The starting design is a 121-residue nanobody (VHH) modelled against a Rieske domain-containing protein from Geodermatophilaceae. Its CDR3 lies along a target strand, while CDR1, CDR2 and part of the framework meet the neighboring loops.

Target sequence, possibly a single domain of the protein: MHPPCLSRRALLGAGGLTLTLTACGGVPSVEGAGPGDPITALADVPEEGALDIEVDGRRVLVVRTGEDAVVAWDAECPHQGCRVRALVGGGLGCPCHGSEFAPDTGDVLAGPATTGLTPLAVSVRGADVVLG

Starting nanobody: QVQLVESGGGLVQAGGSLRLSCAASGRTDNIYMMGWFRQAPGKEREFVAVVHDEDDSTDYAHSVKGRFTISRDNAKNTVYLQMNSLKPEDTAVYYCAVLTLVTATILERYWGQGTQVTVSS

Folding the sequences together gives this model.
């Protein structure tokens, strides 16, 4: 027996953005986000670890660096393109070959990757994390 | 929650062989990959070999490809590294690693205590 999948669409009150939440192993996603548009609520970014979201088909890790400060990374591992995820206890890890990256700088902590993660420009605006 | 015990290290002449093993115990039902890393004195820990749980696919560092072979037992709780044609540059502490999927978006990594491999010329 398979549990039912739950998918809800919510319209954000600013800018007409569509937020799609998928419960079947997916992550929150946002479509049509340009510079200045919200991609997630700041409250959803955990104090430790990372928030895993999708922005226009691109998997993104959002990391808290302070009370009102975040950074974001393209989750594509530079070694062979596997999806990087948060590690328990800190750091970001690639499940395919075990590369590790610093959550605050994206720098390689352990190979086989030899280059760091690609940044996505974000900032905090009020209660939101926005592009650009 | 996962304990890893390596064995099989030792001193060997260049050109020789060793077989490392790593037994995983505890909560092993969510293992995503098992693998080997190594750290020579004064150097960073580096990837050696990996096997993935879903399909038993393997991959290797370029420096060991063709000489080293990773495999697992039938129960998938013990991983092996067959190391042939050993060179002095293979001298290092070899660490077993396991990566588990805690959730769809969160990983946990476990390390063994390490086993010394010394290759003399």
């Amino acid at each position: 027996m398979h549990p039912p999948c739950l998918s809800r669409r919510a319209l954000l009150g600013a800018g007409g953005l569509t937020l799609t939440l998928t419960a079947c192993g997916g992550v929150p996603s946002v479509e049509g986000a340009g510079p200045g548009d919200p991609i997630t609520a700041l409250a959803d970014v955990p104090e430790e670890g990372a928030l895993d979201i999708e922005v226009d088909g691109r998997r993104v890790l959002v990391v808290r660096t302070g009370e009102d400060a975040v950074v974001a990374w393209d989750a594509e591992c530079p070694h062979q393109g596997c999806r990087v995820r948060a590690l328990v206890g800190g750091g970001l890890g690639c499940p395919c070959h075990g590369s590790e990256f610093a959550p605050d700088t994206g720098d390689v902590l352990a190979g086989p990757a030899t280059t760091g993660l690609t940044p996505l420009a974000v900032s905090v605006r009020g209660a939101d994390v926005v592009l650009g | 929650q996962v304990q890893l015990v390596e064995s099989g290290g030792g001193l060997v002449q260049a050109g020789g062989s060793l077989r490392l093993s790593c037994a995983a115990s505890g909560r092993t039902d969510n293992i995503y990959m098992m693998g080997w890393f190594r750290q020579a004195p004064g150097k960073e820990r580096e990837f050696v070999a990996v096997v993935h749980d879903e399909d038993d696919s393997t991959d290797y560092a370029h420096s060991v490809k063709g000489r080293f072979t990773i495999s697992r037992d039938n129960a998938k709780n013990t991983v092996y590294l067959q190391m042939n044609s050993l060179k002095p540059e293979d001298t290092a502490v070899y660490y077993c690693a396991v990566l588990t999927l805690v959730t769809a978006t969160i990983l946990e990594r476990y390390w063994g205590q390490g086993t010394q491999v010394t290759v003399s010329s």

Numbering is sequential along each chain and follows no antibody scheme. In CDR3, the backbones of Ala104 and Leu107 hydrogen-bond to the target stretch from Arg85 to Val88, and Arg109 forms a salt bridge with target Glu100. The binder's Tyr32, Phe37, Phe47, His52, Asp59 and Leu99 gather around the target turn from Pro95 to Gly98.

Every structure and outcome here reflects how a predictive model sees the interface, and none comes from an experiment. Each mutant is built on and compared with the reference, the best design up to that point.

The first mutant combines D59Y and R109N. Asp59 in CDR2 hydrogen-bonds to target His97, and Arg109 engages target Gly98 and Glu100. The pair ranks far worse. Tyr59 hydrogen-bonds to target His79 instead, Asn109 keeps only a hydrogen bond to target Glu100, and Ala104 loses its backbone bond. The missing salt bridge may contribute, as may the bulkier ring.

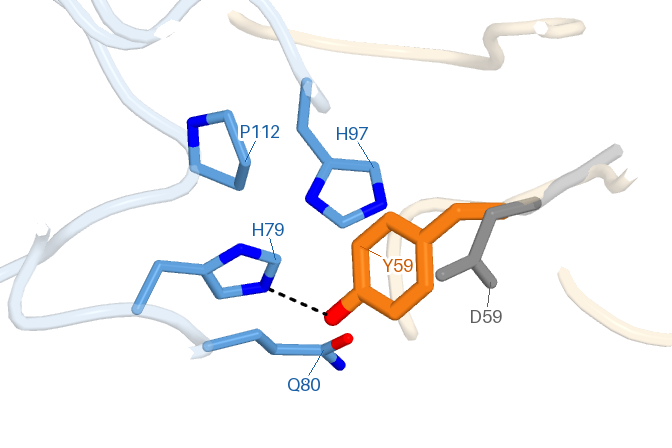
D59Y beside target His79, His97 and Pro112, with the old side chain gray, the new one orange and target residues blue. Only one of the repeated predictions is pictured each time, with dashes for its possible hydrogen bonds; the description keeps to bonds found in a majority of the models.

M33H, V102I and I106S change residues in light contact: Met33 in CDR1 grazes the target turn, while Val102 and Ile106 in CDR3 brush target Val88. This mutant is predicted to bind far worse. It has no reliable pose, so contacts cannot show which swap matters.

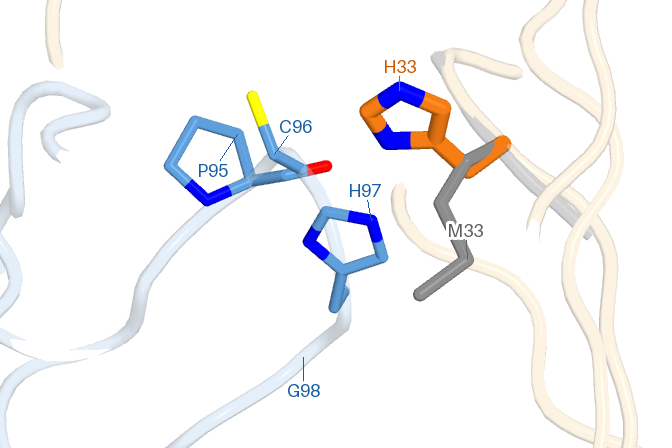
M33H overlaid on the reference pose, near target Pro95, Cys96, His97 and Gly98.

L99V and T105Y both fall in CDR3, where Leu99 rests on target Pro95 and Thr105 on target Asp52. Together they are computed to be highly unfavorable. Tyr105 adds contact with target Val27, but Val99 has no lasting hold on the target, suggesting that valine is too short for this position.

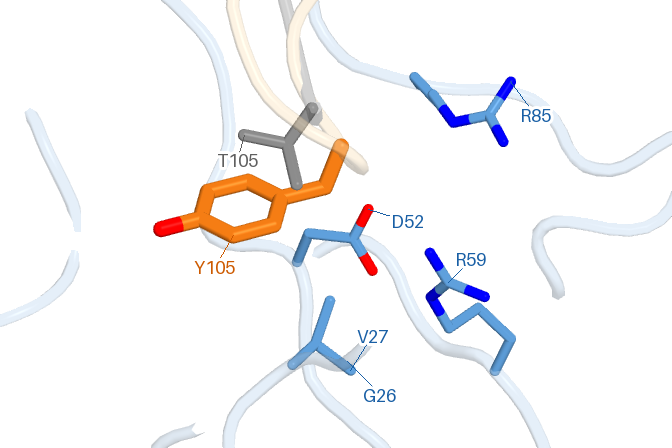
T105Y with target Val27, Asp52 and Arg85.

I106F enlarges a side chain that skims the target strand, and E108R reverses the charge of a CDR3 residue lying against target Val88. A weaker binder is expected. Phe106 spreads over target Gly49 and Ala86 to Val88, and Arg108 keeps the old contact, yet Ala104 loses its backbone bond to target Arg85. The added packing may come at the expense of CDR3's alignment.

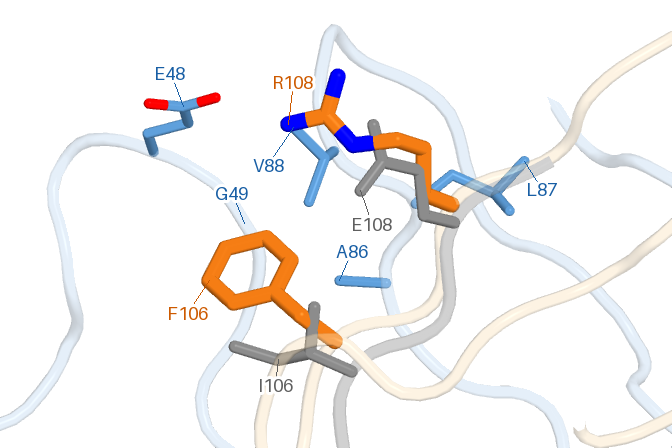
I106F and E108R with target Gly49, Ala86, Leu87 and Val88.

M33R, L107T and E108V come next. Met33 borders the target turn, Leu107 nestles against target Arg85, Gly93 and Pro95, and Glu108 meets target Val88. The result ranks far worse and cannot be placed with confidence. Crowding at position 33 and reduced hydrophobic packing at 107 are both possible causes.

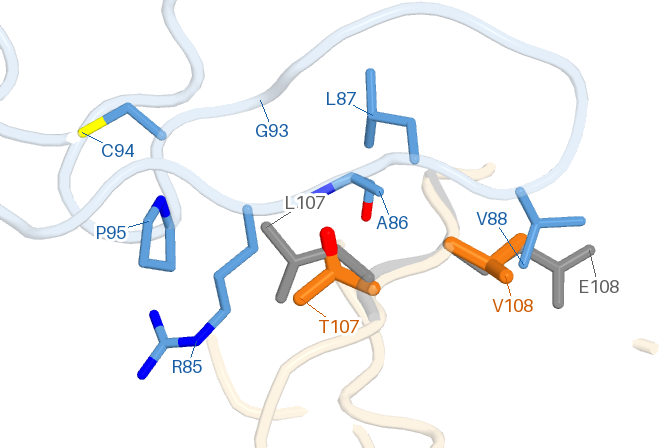
L107T and E108V overlaid on the reference pose, with target Arg85, Val88, Gly93 and Pro95.

D59S, L101T and R109S shorten the binder's partners for target His97 and Glu100, along with CDR3's Leu101, which only grazes target Arg85. Predicted binding is far worse. No dependable pose emerges, perhaps because polar anchors in CDR2 and CDR3 are trimmed at once.

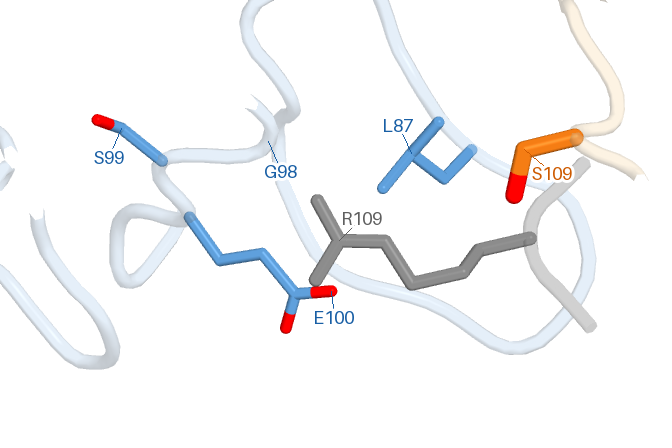
R109S near target Gly98, Ser99 and Glu100.

With L99E and L101Y, the leucine on target Pro95 becomes an acid and the one near target Arg85 becomes aromatic. The combination is computed to be strongly unfavorable. Glu99 merely skims the turn, Tyr101 brushes target Met1, and Arg109 stops packing against target Glu100. A carboxylate probably suits the nonpolar proline ring poorly.

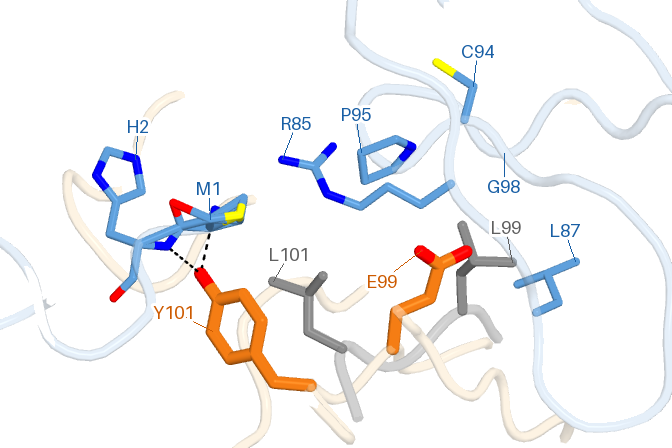
L99E and L101Y with target Met1, Arg85, Pro95 and Gly98.

Another mutant carries D59E, V102T and L107S, altering the hydrogen-bond partner of target His97, a light contact with target Val88 and the leucine between target Arg85 and Pro95. It is expected to be a much weaker binder. Its placement is uncertain, so lost packing from the small, polar Ser107 is only a plausible explanation.

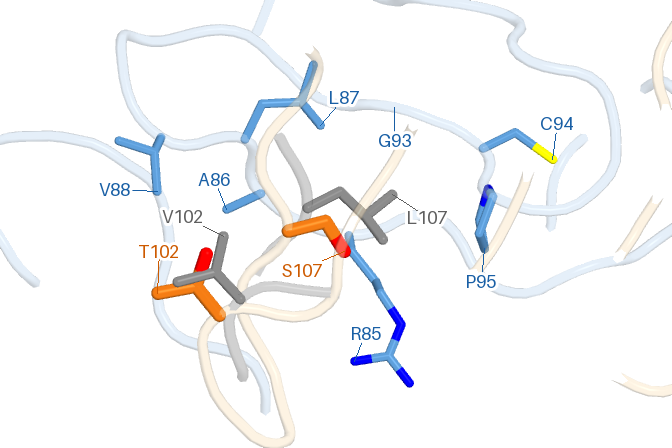
L107S and V102T with target Arg85, Val88, Gly93 and Pro95.

Y32L in CDR1 joins L99D and L107D, and each replaces a side chain resting on target Pro95. This mutant ranks worse. Leu32 loses steady contact and Asp99 hardly reaches the proline. Asp107 keeps the backbone pairing and forms a salt bridge with target Arg85, which apparently does not make up for uncovering the proline.

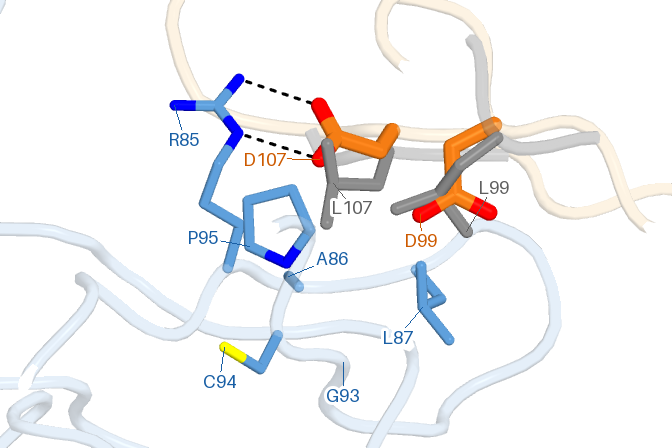
L107D and L99D with target Arg85, Ala86 and Pro95.

Y32E, T105K and L107I change the tyrosine on target Pro95, the threonine on target Asp52 and the strand-pairing leucine. The set is predicted to bind worse. Lys105 gains a backbone bond with target Ala86 and Ile107 adds contact with target Leu87, but Glu32 only brushes the proline. Losing the aromatic ring may outweigh those gains.

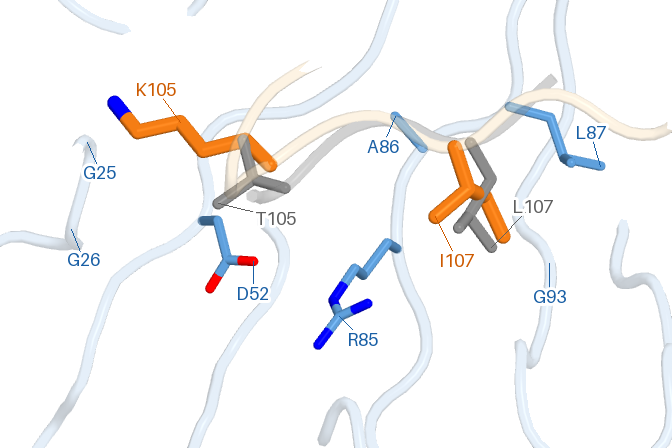
L107I and T105K with target Asp52, Arg85, Ala86 and Leu87.

D59S and E108M remove the acids that meet target His97 and Val88, respectively. The mutant ranks far worse. Without a trustworthy pose, the cause stays unresolved.

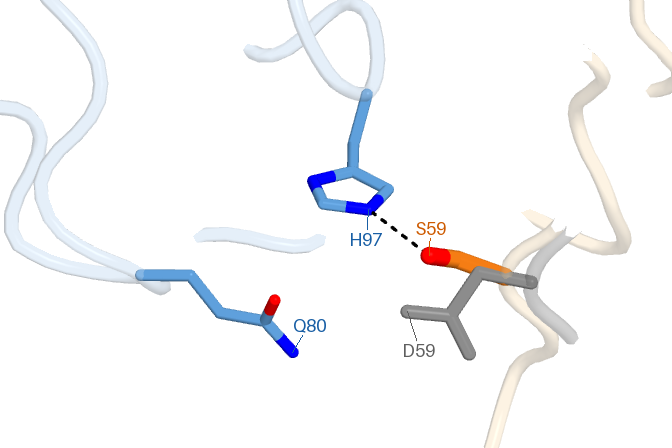
D59S beside target Gln80 and His97.

Y32W enlarges the ring on target Pro95, while L101V and L107A shrink the leucines that respectively graze and press against target Arg85. A much weaker binder is expected, and no convincing pose is found. Alanine may leave a gap at 107, or tryptophan may fit poorly at 32.

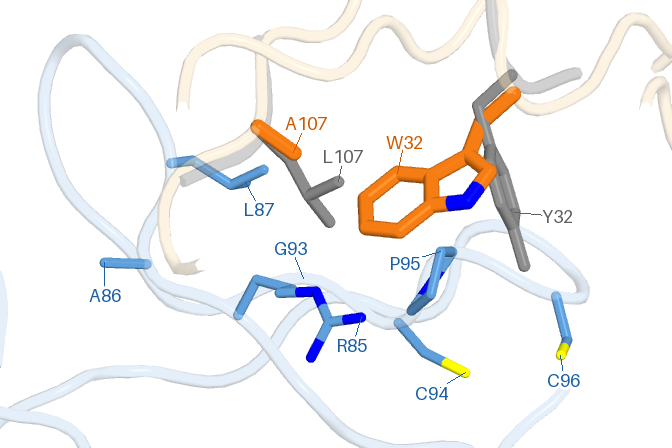
L107A and Y32W with target Arg85, Gly93, Pro95 and Cys96.

D59S and R109S now appear as a pair, again replacing the partners of target His97 and Glu100. They are computed to be unfavorable. Ser59 retains the hydrogen bond without the packing, Ser109 has no steady contact, and Ala104 loses its backbone bond. The drop is smaller than with L101T included, so that swap seems harmful in this background.

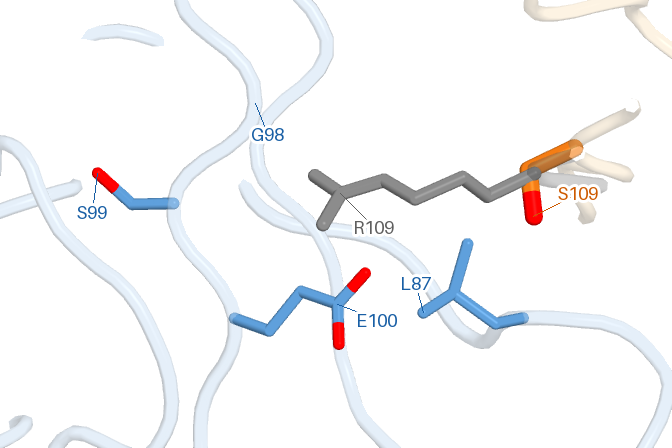
R109S with target Leu87, Gly98 and Glu100.

D59E and L99Y put larger side chains where the binder touches target His97 and Pro95. This mutant is predicted to bind far worse. Glu59 meets the histidine without a hydrogen bond, Tyr99 makes only glancing contacts, and His52 and Arg109 lose their bonds to the backbone of target Cys96 and Gly98. The extra bulk may push the binder off the turn.

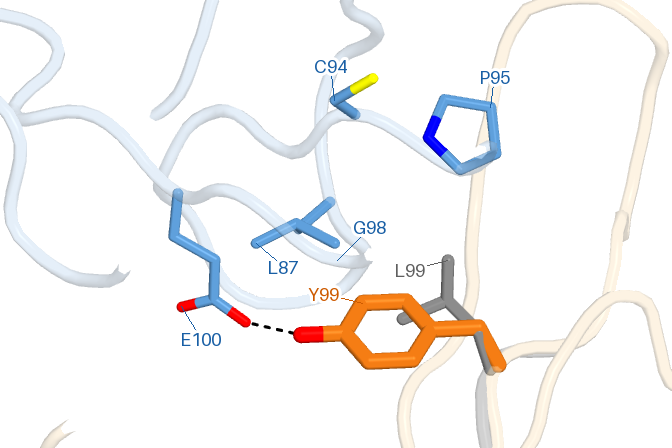
L99Y with target Leu87, Pro95 and Gly98.

A104D and L107V sit in the strand-pairing part of CDR3, where Ala104 bonds through its backbone to target Arg85 and Leu107 lies against target Arg85, Gly93 and Pro95. The mutant ranks better and replaces the starting design as the reference. Asp104 adds a salt bridge and a backbone bond to target Arg83, Val107 picks up target Leu87, and Thr105 pairs with the backbone of target Ala86, although Arg109 lets go of target Gly98. Matched charges and longer pairing likely help, but neither swap is tested alone.

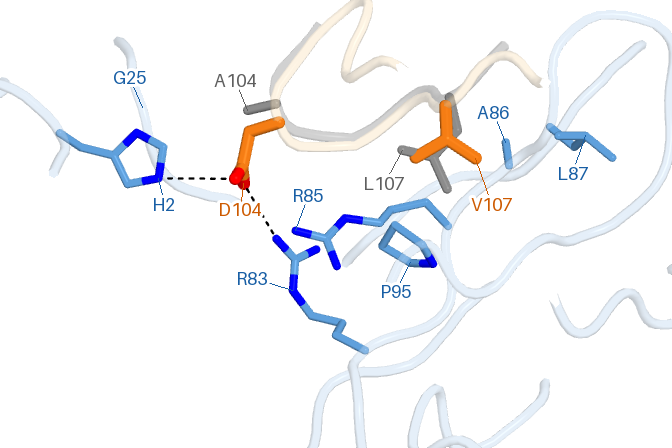
L107V and A104D with target Arg83, Arg85, Ala86 and Leu87.

On that background come H52N and L99M. His52 in CDR2 hydrogen-bonds to the backbone of target Cys96, and Leu99 now contacts target Pro95 and Gly98. The result is expected to be a stronger binder, and both swaps carry forward. Asn52 preserves the bond, while Met99 extends across target Gly93, Cys94, Pro95, Gly98 and Glu100. Its flexible, nonpolar chain may follow the turn more closely, helping offset Asp59's lost hydrogen bonds to target Gln80 and His97.

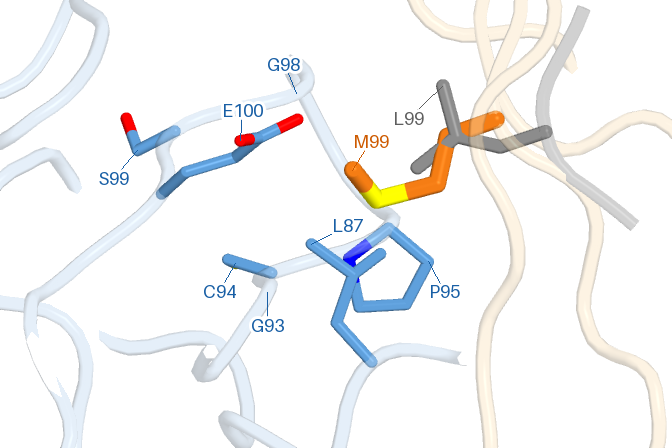
L99M with target Gly93, Cys94, Pro95, Gly98 and Glu100.

E54D shortens a CDR2 residue with no lasting target contact, and L101Y replaces a leucine that skims target Arg85 and Pro95. The pair ranks far worse. Tyr101 hydrogen-bonds to that arginine and Asp54 stays unengaged, while Asn52 and Ser57 lose contacts with target His97 and Phe37 leaves target Ala110. Accommodating the tyrosine may shift the binder, though an effect of Asp54 on CDR2 cannot be excluded.

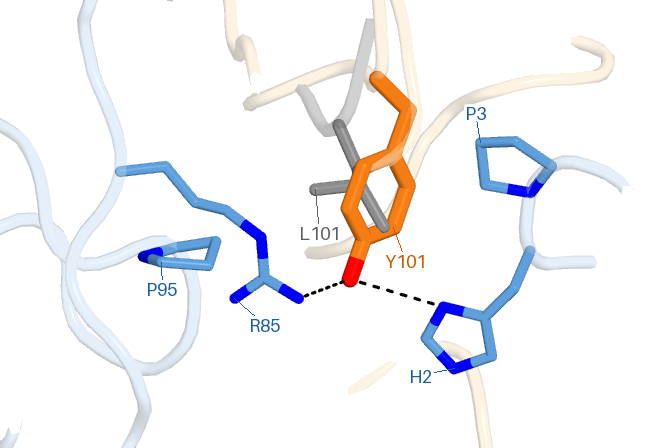
L101Y near target Arg85 and Pro95.

M33N, L101E and T105H are made together. In the reference, Met33 lies against target Cys96 to Gly98, Leu101 makes only light contact, and Thr105 touches target Asp52 while pairing with target Ala86. The combination is computed to be favorable and becomes the reference. Asn33 hydrogen-bonds to the backbone of target Pro95, His105 hydrogen-bonds to target Asp52, and Glu101 has no steady partner. The new polar bonds are a plausible source of the shared gain.

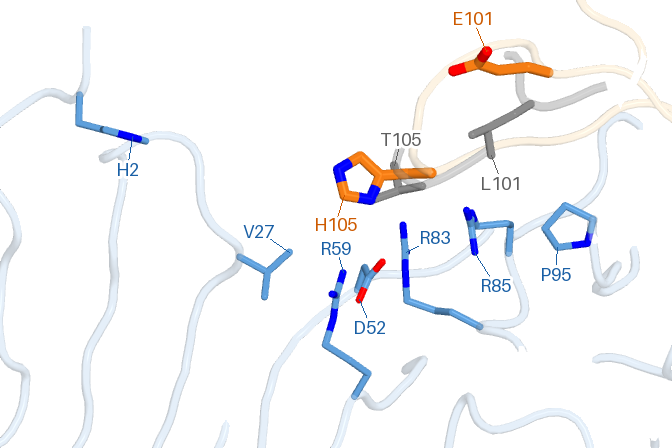
T105H and L101E with target Asp52, Arg83, Arg85 and Pro95.

The best design overall carries M33N, H52N, L99M, L101E, A104D, T105H and L107V. It ranks far better than the start, and its interface is predicted with confidence.

Final nanobody: QVQLVESGGGLVQAGGSLRLSCAASGRTDNIYNMGWFRQAPGKEREFVAVVNDEDDSTDYAHSVKGRFTISRDNAKNTVYLQMNSLKPEDTAVYYCAVMTEVTDHIVERYWGQGTQVTVSS

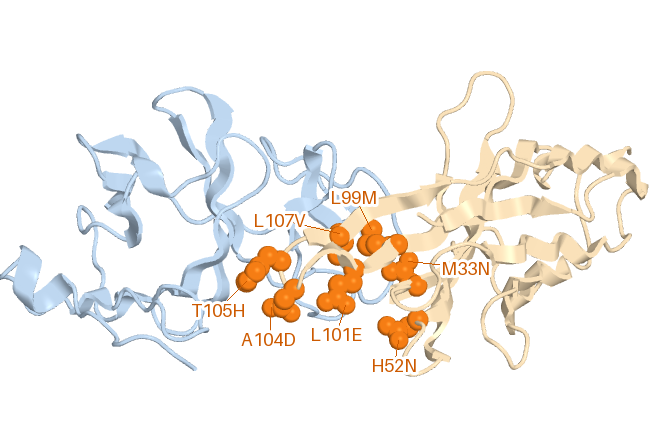
The final complex, with the target pale blue, the binder pale orange and side chains that differ from the start as orange spheres.

Against this target, the predictions favor a CDR3 whose backbone bonds along target Arg83 to Val88 through binder positions 104, 105 and 107. The preferred side chains are an acid at 104 for target Arg83, a hydrogen-bonding histidine at 105 for target Asp52, and a compact hydrophobic residue at 107. Around the target turn, they favor Tyr32 on target Pro95, a flexible nonpolar chain at 99, and small amides at 33 and 52 that bond to the target backbone. The binder's Phe37, Phe47 and Val50 cover target Ala110 to Pro112, Ser57 and Asp59 bond to target His97 and His79, and Arg109 pairs with target Glu100.

Because the swaps come in groups, these preferences are inferences. The predictions disfavor mutants that replace the binder's Tyr32, Asp59 or Arg109, or that carry an acid, valine or tyrosine at 99, tyrosine at 101, or a polar or tiny residue at 107. They also favor preserving the existing hold on the strand and turn over adding bulky side chains that gain contacts elsewhere.